# Shaping a minibinder against a hydrogenase maturation protease

The target is a hydrogenase maturation protease from Thermofilaceae, possibly one domain of it.

Target sequence: MVFVGIGNPLSGDDGVGFYVARKLIKKGFGEYVVVAGPNPELHIRKIKEKKPDVLILIDAVDMGLKPGCILVAPVPGSEFKPVPISTHSIPLAILVDMLQVKTYLIGIQVEKIEFGAEMSRSVREAGDTITEIITSMLSDRDVA

Starting design: MKSKEEFEKLKKKLQEIADEFNKENPGAEIEVKVFRSGDDLVLIFELDKDDGDPSKAKKVIVKLIKIFLKFIIR

Backbone model:
């Protein structure tokens, strides 16, 4: 399984996927992680080289919910309507079509996307929670 | 191969865990929404807290999401 951090670290809450991916690398899980940033399509080869059986995208979303809410959903999510996926350079459905891997999204509801802003507290806390979940899952597998 | 029966069992389990926490922590509420999208499952998770202990809610959130991820990835 491979985790892909998506988002622009220069744009406030849009950086949460990047933030989580960077923290996982610092914790020693870099073999399971790709830091894609705002242009995940530029990292397709790197993702494929890891030969994932499952791909997990980590990204900011705007669902109109309370900031810091967490979504876990399949991609493409075209069959269900409560999940807006639109905070990056390309639609995630296009990225998944190019990868041809069973893909899930962990989405974090943003408060504010603004160039030069710091990540909001609620979004950073959600990112830290997701980091803890992934760390726990990877440690339980003994896949170091 | 997630059957309707496996999905309903998972949904019930996640809801029971959230309901138990909410009963014991009325100032901090966890809302879990689980629905099907074709053969796949969708989890939407919201923490609605103003007065609750954030560390207890976080532990339950971690448990809920781990259970869900293990189910969909298996």
């Amino acid at each position: 399984m491979v985790f892909v951090g998506i988002g622009n670290p220069l744009s406030g809450d849009d950086g949460v996927g990047f933030y989580v991916a960077r923290k996982l690398i610092k914790k020693g899980f870099g073999e399971y992680v790709v830091v894609a940033g705002p242009n995940p399509e530029l990292h397709i080869r790197k993702i494929k080289e890891k030969k994932p059986d499952v791909l997990i995208l980590i990204d900011a979303v705007d669902m109109g919910l309370k900031p810091g809410c967490i979504l876990v959903a399949p991609v493409p999510g075209s069959e269900f309507k409560p999940v807006p996926i639109s905070t990056h350079s390309i639609p995630l459905a296009i990225l998944v079509d190019m990868l041809q891997v069973k893909t899930y999204l962990i989405g974090i509801q943003v408060e504010k996307i603004e160039f030069g802003a710091e990540m909001s507290r609620s979004v950073r806390e959600a990112g830290d929670t997701i980091t803890e979940i992934i760390t726990s899952m990877l440690s339980d597998r003994d896949v170091a | 191969m997630k059957s309707k029966e496996e999905f309903e069992k998972l949904k019930k389990k996640l809801q029971e865990i959230a309901d138990e926490f909410n009963k014991e922590n009325p100032g901090a509420e966890i809302e879990v929404k689980v629905f099907r999208s074709g053969d796949d499952l969708v989890l939407i998770f919201e923490l609605d807290k103003d007065d609750g202990d954030p560390s207890k809610a976080k532990k339950v959130i971690v448990k809920l999401i781990k259970i869900f991820l293990k189910f969909i990835i298996r």

The 74-residue binder pairs its second strand with a target strand, through backbone hydrogen bonds to target Ile70 and Val72. Its second helix lies against the target helix bearing Thr129, Ile133 and Met137. Every structure and binding outcome here comes from computation rather than experiment.

Each candidate mutates the working design, initially this starting sequence, and is compared with it. Residues are the binder's unless marked as the target's.

## The paired strand and its neighbors

Asp40 hydrogen-bonds to target Tyr104, while Asp48 and Lys58 form salt bridges with target Lys66 and Glu132. Does p.Asp40Glu/p.Asp48Asn/p.Lys58Ala gain or lose predicted affinity?

Prediction: It loses affinity. The hydrogen bond and both bridges disappear, probably a shared cost.

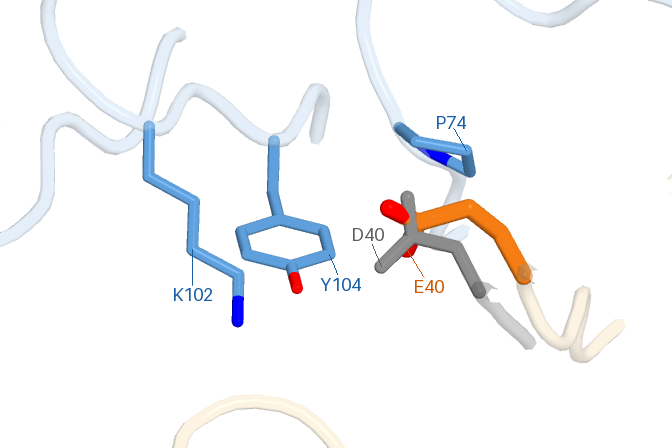
p.Asp40Glu near target Pro74 and Tyr104, with the old side chain gray, the new orange and target residues blue. In every panel, a dashed line is a polar contact in that particular model; the text counts only contacts that most of the models share.

Strand residues Ile44 and Phe45 rest on target Leu71 and Ile70; Lys58 reaches target Glu132. Does p.Ile44Val/p.Phe45Trp/p.Lys58Leu outperform the working design in modelled binding?

Prediction: No, it falls far short and cannot be docked reliably. Reshaping adjacent strand residues may disturb the pairing.

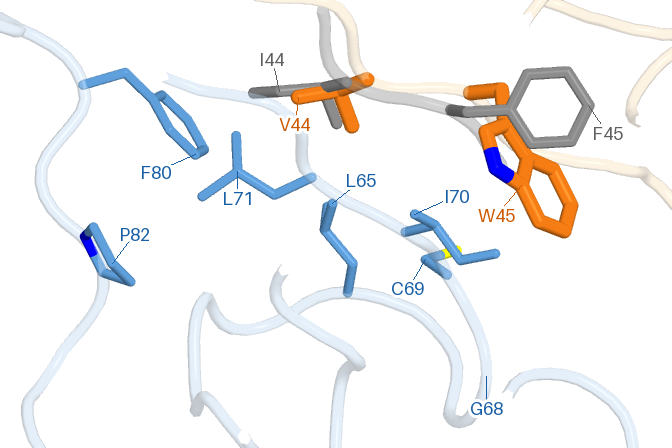
p.Ile44Val/p.Phe45Trp near target Ile70 and Leu71.

Ser37, on the first strand, grazes target Phe80, Leu43 contacts target Val72, and Glu46 meets target Lys66 and Cys69. Should p.Ser37Phe/p.Leu43Ile/p.Glu46Asp be avoided?

Prediction: Yes, binding drops. Phe37 reaches target Pro76, Lys81 and Val83, but lost packing on target Val72, Ile70 and Lys66 may outweigh that.

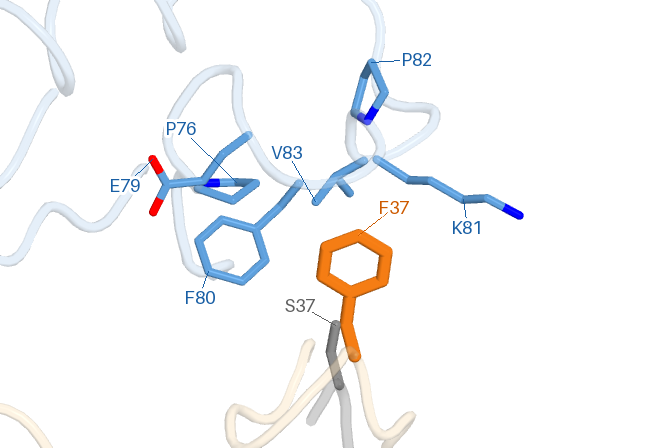
p.Ser37Phe near target Pro76, Lys81 and Val83.

At the helix's end, Ile72 touches target Tyr104, and Ile73 target Met1 and Val54. Does p.Ser37Met/p.Phe45Trp/p.Ile72Val/p.Ile73Lys, which also alters both strands, undermine the modelled interface?

Prediction: Yes, severely, leaving no dependable pose. Tryptophan at 45 is again suspect, as is a charge facing a nonpolar patch.

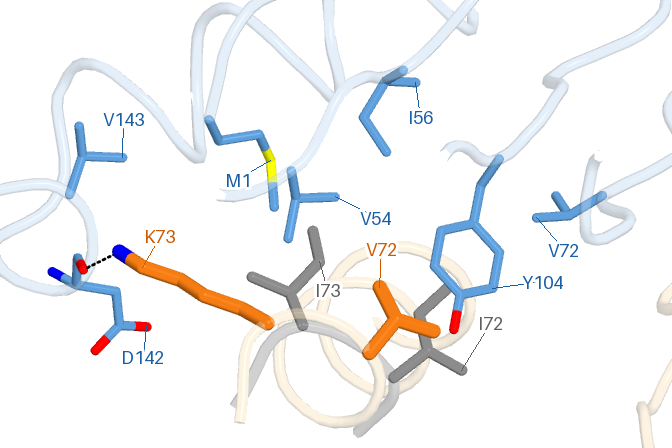
p.Ile72Val/p.Ile73Lys near target Val54 and Tyr104.

## The strand and the loop beyond it

Val42 contacts target Ala73 and Phe80, Asp48 bridges to target Lys66, and helical Ile65 covers target Ile70 and Ile133. Does p.Val42Thr/p.Asp48Glu/p.Ile65Leu gain or lose predicted affinity?

Prediction: Neither; affinity is about unchanged. Leu65 keeps both partners. Thr42 leaves target Phe80 and Glu48 drops the bridge, suggesting neither contact is essential.

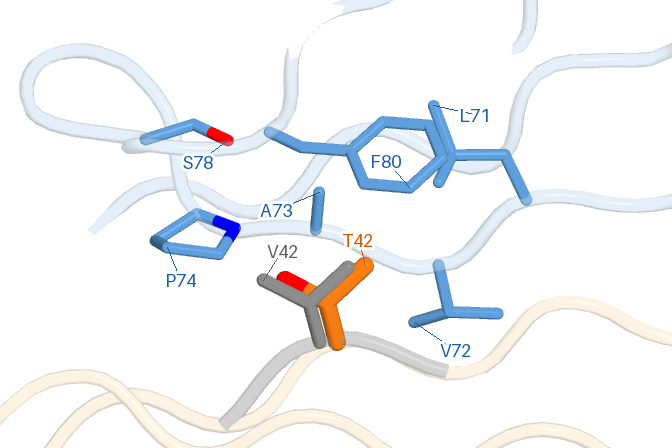
p.Val42Thr near target Ala73 and Phe80.

Ile44 lies on target Leu71, and Asp48 and Lys58 supply salt bridges. Does p.Ile44Trp/p.Asp48Glu/p.Lys58Tyr beat the working design in modelled binding?

Prediction: No, it does far worse, with no credible placement. Glu48 was just tolerated, which points toward the aromatic replacements.

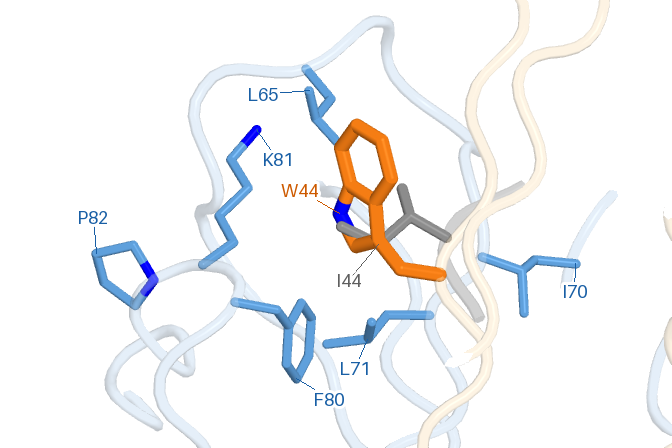
p.Ile44Trp near target Leu71 and Phe80.

Leu43 and Phe68 touch target Val72, Phe45 target Ile70, and Asp40 target Pro74 and Tyr104. Should p.Asp40Phe/p.Leu43Lys/p.Phe45Arg/p.Phe68Ser be avoided?

Prediction: Yes, binding weakens. The binder shifts, Lys43 and Arg45 lose the backbone pairing, and Ser68 makes no lasting contact. Charges probably suit this nonpolar seam poorly.

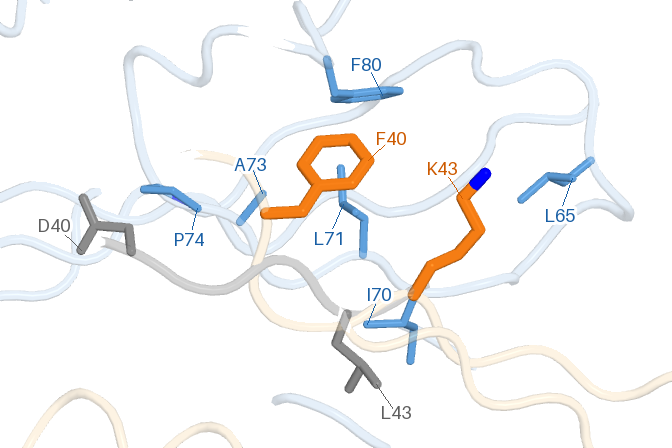
p.Asp40Phe/p.Leu43Lys near target Leu65, Leu71 and Pro74, with the old binder overlaid on the new pose.

Binder Lys66 bonds to target Ser136 and Asp140, while Leu43 and Glu46 touch target Val72 and Cys69. Does p.Leu43Phe/p.Glu46Tyr/p.Lys66Met undermine predicted binding?

Prediction: No, it keeps pace. Phe43 preserves the pairing and Tyr46 stays on target Cys69. Met66 packs against target Ile133 and Ser136, perhaps offsetting the lost polar bonds.

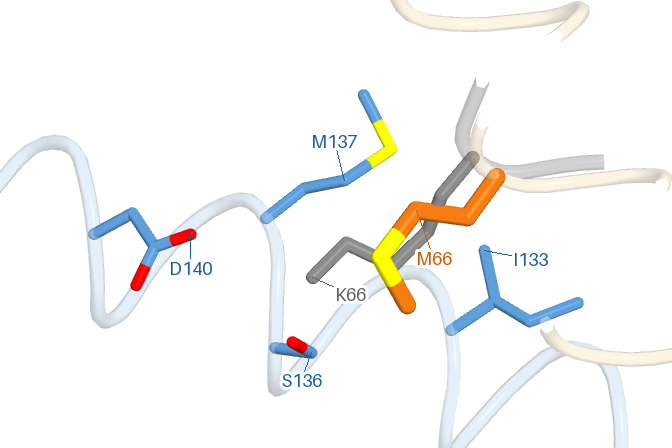
p.Lys66Met near target Ile133, Ser136 and Asp140.

Asp40 and Ile72 meet target Tyr104, Ile44 meets target Leu71, and Leu47 has a backbone bond with target Lys66. Does p.Asp40Ser/p.Ile44Tyr/p.Leu47Trp/p.Ile72Lys gain or lose predicted affinity?

Prediction: It loses heavily, and its placement is uncertain. Smaller and larger replacements for Ile44 have now accompanied this result, suggesting a close fit, though none is isolated.

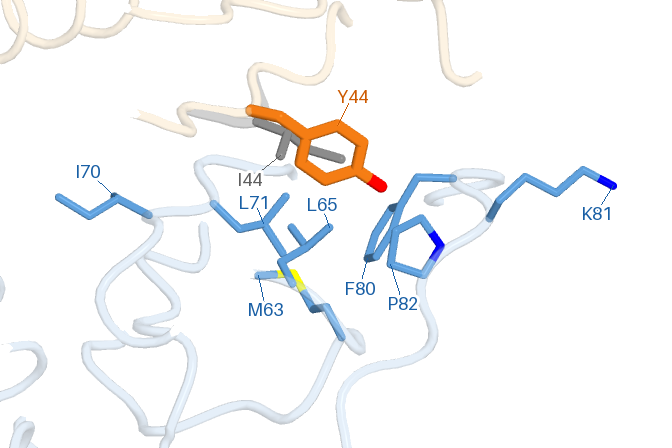
p.Ile44Tyr near target Leu71 and Phe80.

Phe35 has no lasting target contact, Asp48 bridges to target Lys66, Lys49 brushes it, and Ile72 touches target Tyr104. Does p.Phe35Val/p.Asp48Met/p.Lys49Tyr/p.Ile72Val outperform the working design in modelled binding?

Prediction: No, it underperforms. Val72 retains target Tyr104 and adds a backbone bond with target Lys102. The loop's bridge goes, but that was tolerated before, so the cause is unclear.

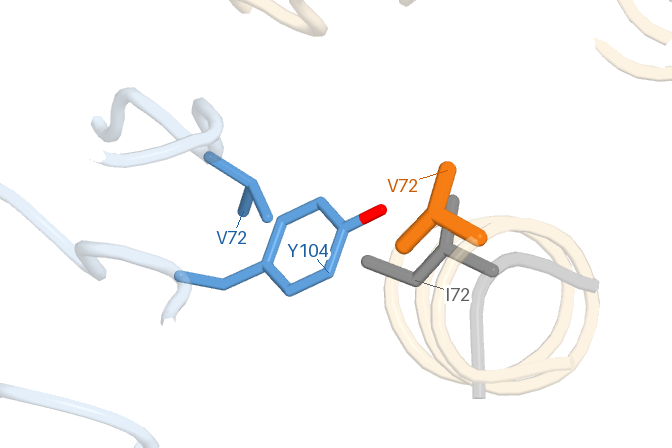
p.Ile72Val near target Val72 and Tyr104.

## The strand and the helix tip

Val42 sits on the paired strand against target Ala73 and Phe80. Should p.Val42Ser be avoided?

Prediction: No, it greatly boosts binding and becomes the working design. Ser42 keeps only target Ala73, while Ile61 gains target Thr129 and Asp48 a backbone bond with target Lys66. Since branched threonine accompanied no gain, a smaller side chain may let the binder settle better.

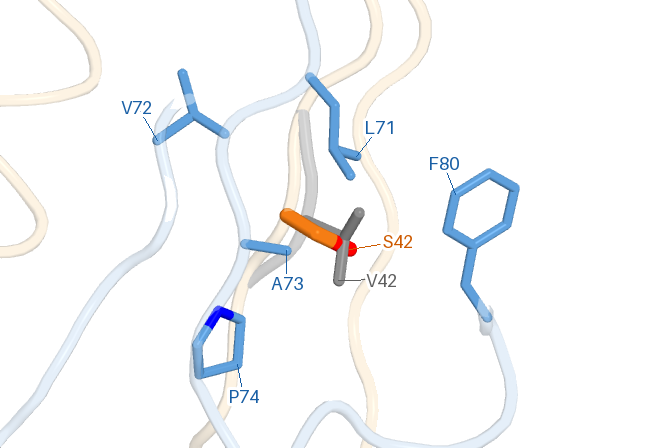
p.Val42Ser near target Ala73 and Phe80.

Ser37 skims target Ser78, Asp40 touches target Pro74, and Ile65 covers target Ile70 and Ile133. Does p.Ser37Asp/p.Asp40His/p.Ile65Leu undermine predicted binding?

Prediction: Yes, badly. Asp37 hydrogen-bonds to the backbone of target Ser78 and Glu79, His40 bonds to target Tyr104, and Leu65 keeps its partners. Yet the gains at Asp48 and Ile61 vanish, so the new bonds may pull the binder from its better seating.

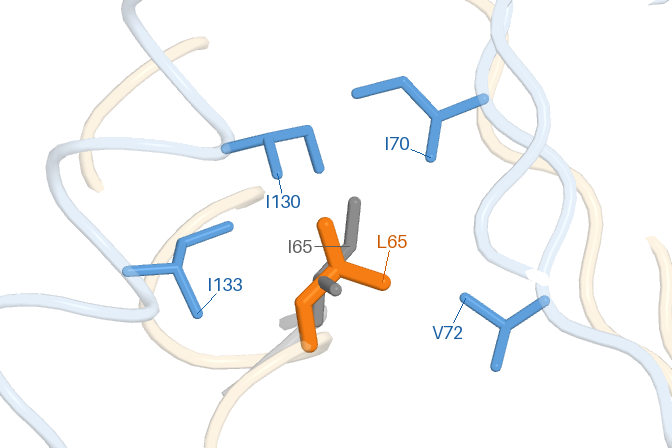
p.Ile65Leu near target Ile70 and Ile133.

Lys4 has no lasting target contact, Phe45 pairs with target Ile70, Leu47 grazes target Lys66, and Ile73 touches target Val54. Does p.Lys4Leu/p.Phe45Ile/p.Leu47Ser/p.Ile73Leu gain or lose predicted affinity?

Prediction: It gains affinity, and all four mutations are carried forward. Strand-friendly Ile45 keeps the pairing, while Leu73 adds target Tyr104. Either could contribute.

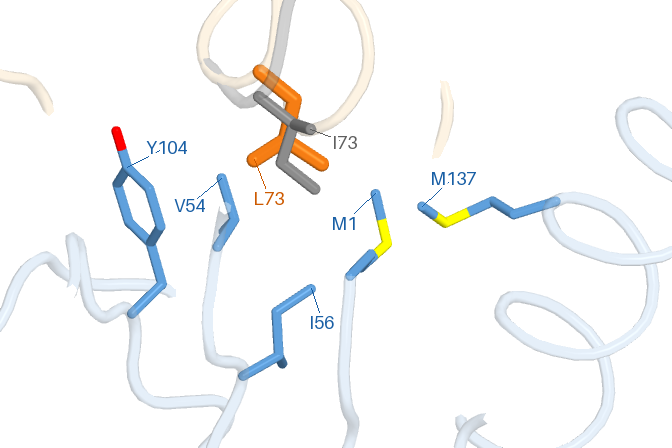
p.Ile73Leu near target Val54 and Tyr104.

Along the helix, Ile65 touches target Ile70 and Ile133, Leu69 target Met137, and Leu73 target Val54 and Tyr104. Does p.Ile65Val/p.Leu69Phe/p.Leu73Phe outperform the working design in modelled binding?

Prediction: No, it is on par and is not kept. Both rings reach further, including to target Ile56, but Val65 loses target Ile70 and Asp40 loses target Tyr104, possibly cancelling the benefit.

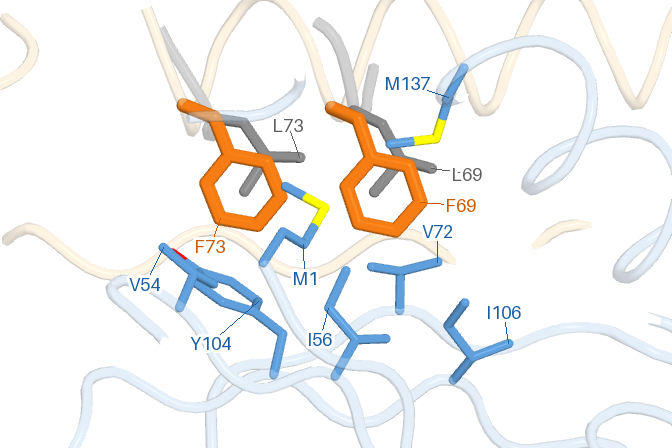
p.Leu69Phe/p.Leu73Phe near target Val54, Ile56 and Met137.

## The loop and the helix face

Asp40 contacts target Pro74, Lys102 and Tyr104, loop residue Asp53 has no regular partner, and binder Lys66 bonds to target Ser136. Should p.Asp40His/p.Asp53Leu/p.Lys66Arg be avoided?

Prediction: No, it boosts binding and becomes the working design. Leu53 covers target Gly68 and Ile70. Arg66 lies across target Ile133 and Met137 while bonding to target Ser136 and Asp140, and Asp50 bridges to target Lys66. These additions probably outweigh His40 keeping only target Pro74.

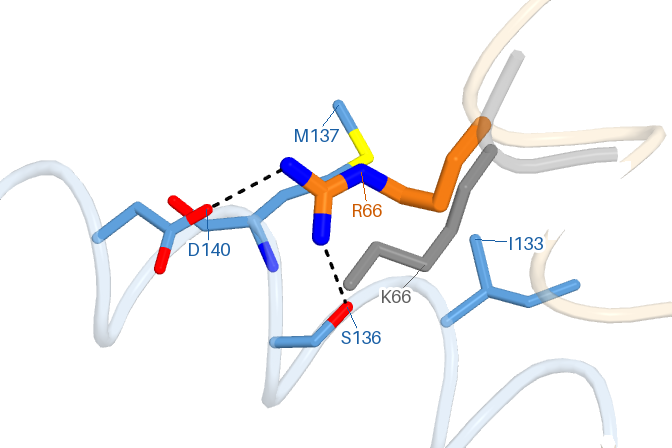
p.Lys66Arg near target Ile133, Ser136, Met137 and Asp140.

Helical Ile61 rests on target Thr129. Does p.Ile61Arg undermine predicted binding?

Prediction: Yes, sharply. Arg61 reaches target Ile70 and bonds to the backbone of target Gly68, while Leu53 loses both. The long charged side chain appears to displace useful nonpolar packing.

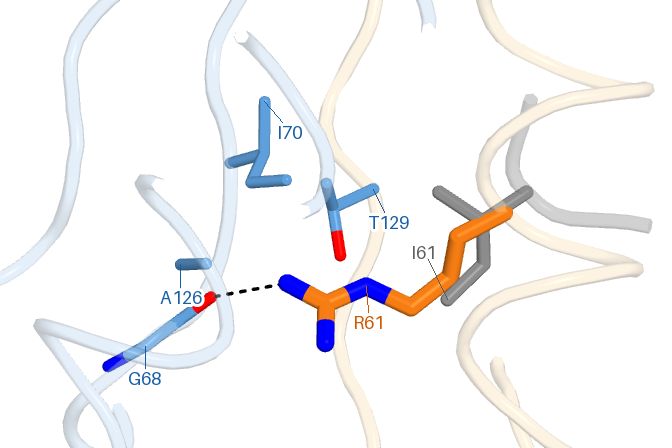
p.Ile61Arg near target Gly68, Ile70 and Thr129.

Strand residue Leu41 only brushes target Val72, Ala73 and Pro74. Does p.Leu41Val gain or lose predicted affinity?

Prediction: Neither, and it is not kept. Val41 is equally peripheral, which likely explains the indifference.

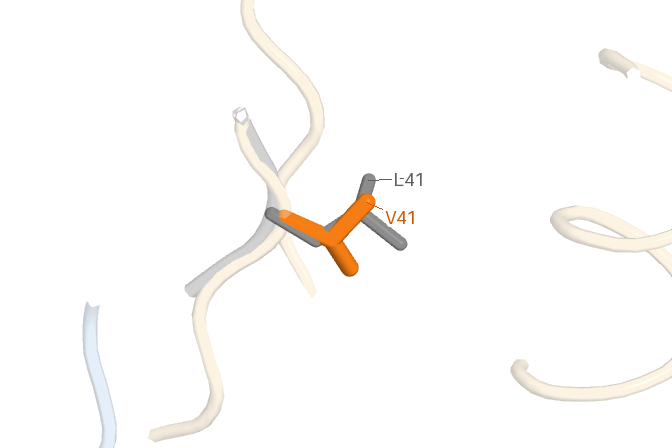
p.Leu41Val, with no target residue close enough to draw.

Asp48 and Lys49 graze target Lys66, and Leu73 lies on target Val54 and Tyr104. Does p.Asp48Gln/p.Lys49Tyr/p.Leu73Ser outperform the working design in modelled binding?

Prediction: No, it falls far behind. Gln48 reaches target Lys66, but Asp50's bridge and Leu53's packing go, and little Ser73 abandons its patch. Both sites probably contribute.

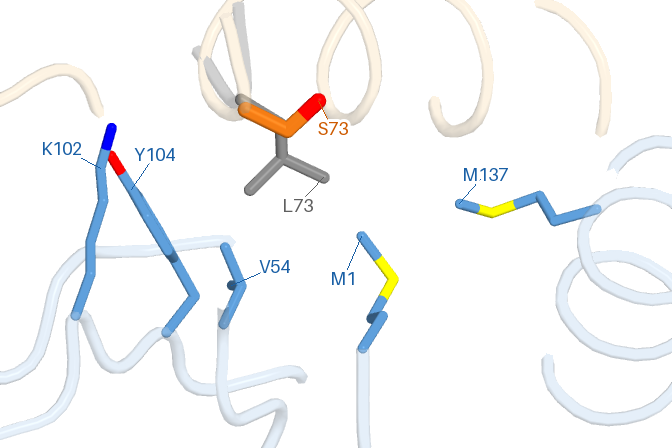
p.Leu73Ser near target Val54 and Tyr104.

## The whole interface

The best design carries p.Lys4Leu/p.Asp40His/p.Val42Ser/p.Phe45Ile/p.Leu47Ser/p.Asp53Leu/p.Lys66Arg/p.Ile73Leu. Its modelled interface is confident, and its predicted binding far exceeds the start's.

Final design: MKSLEEFEKLKKKLQEIADEFNKENPGAEIEVKVFRSGDHLSLIIESDKDDGLPSKAKKVIVKLIRIFLKFILR

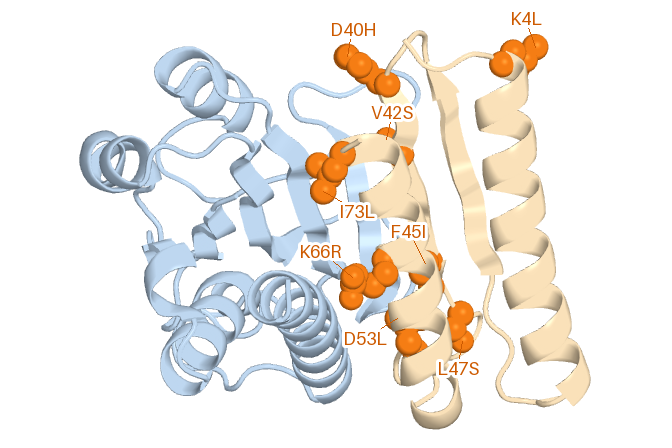
The final complex, with the target pale blue, the binder pale orange and mutated side chains as orange spheres.

The predictions favor a strand paired with target Ile70 and Val72, with nonpolar residues at 43 and 45, isoleucine at 44 and small serine at 42. They favor leucine at 53 and nonpolar helix residues at 61, 65, 69 and 73, covering target Ile70, Thr129, Ile133, Met137 and Val54. Around that packing, Asp50, Lys58 and Arg66 complement target Lys66, Glu132 and Asp140.

They disfavor arginine at 61 and, less certainly because other mutations came along, aromatics at 44, tryptophan at 45, charges at 43 or 45, and polar residues at 73. Above all, they favor additions that preserve the existing strand pairing and nonpolar packing.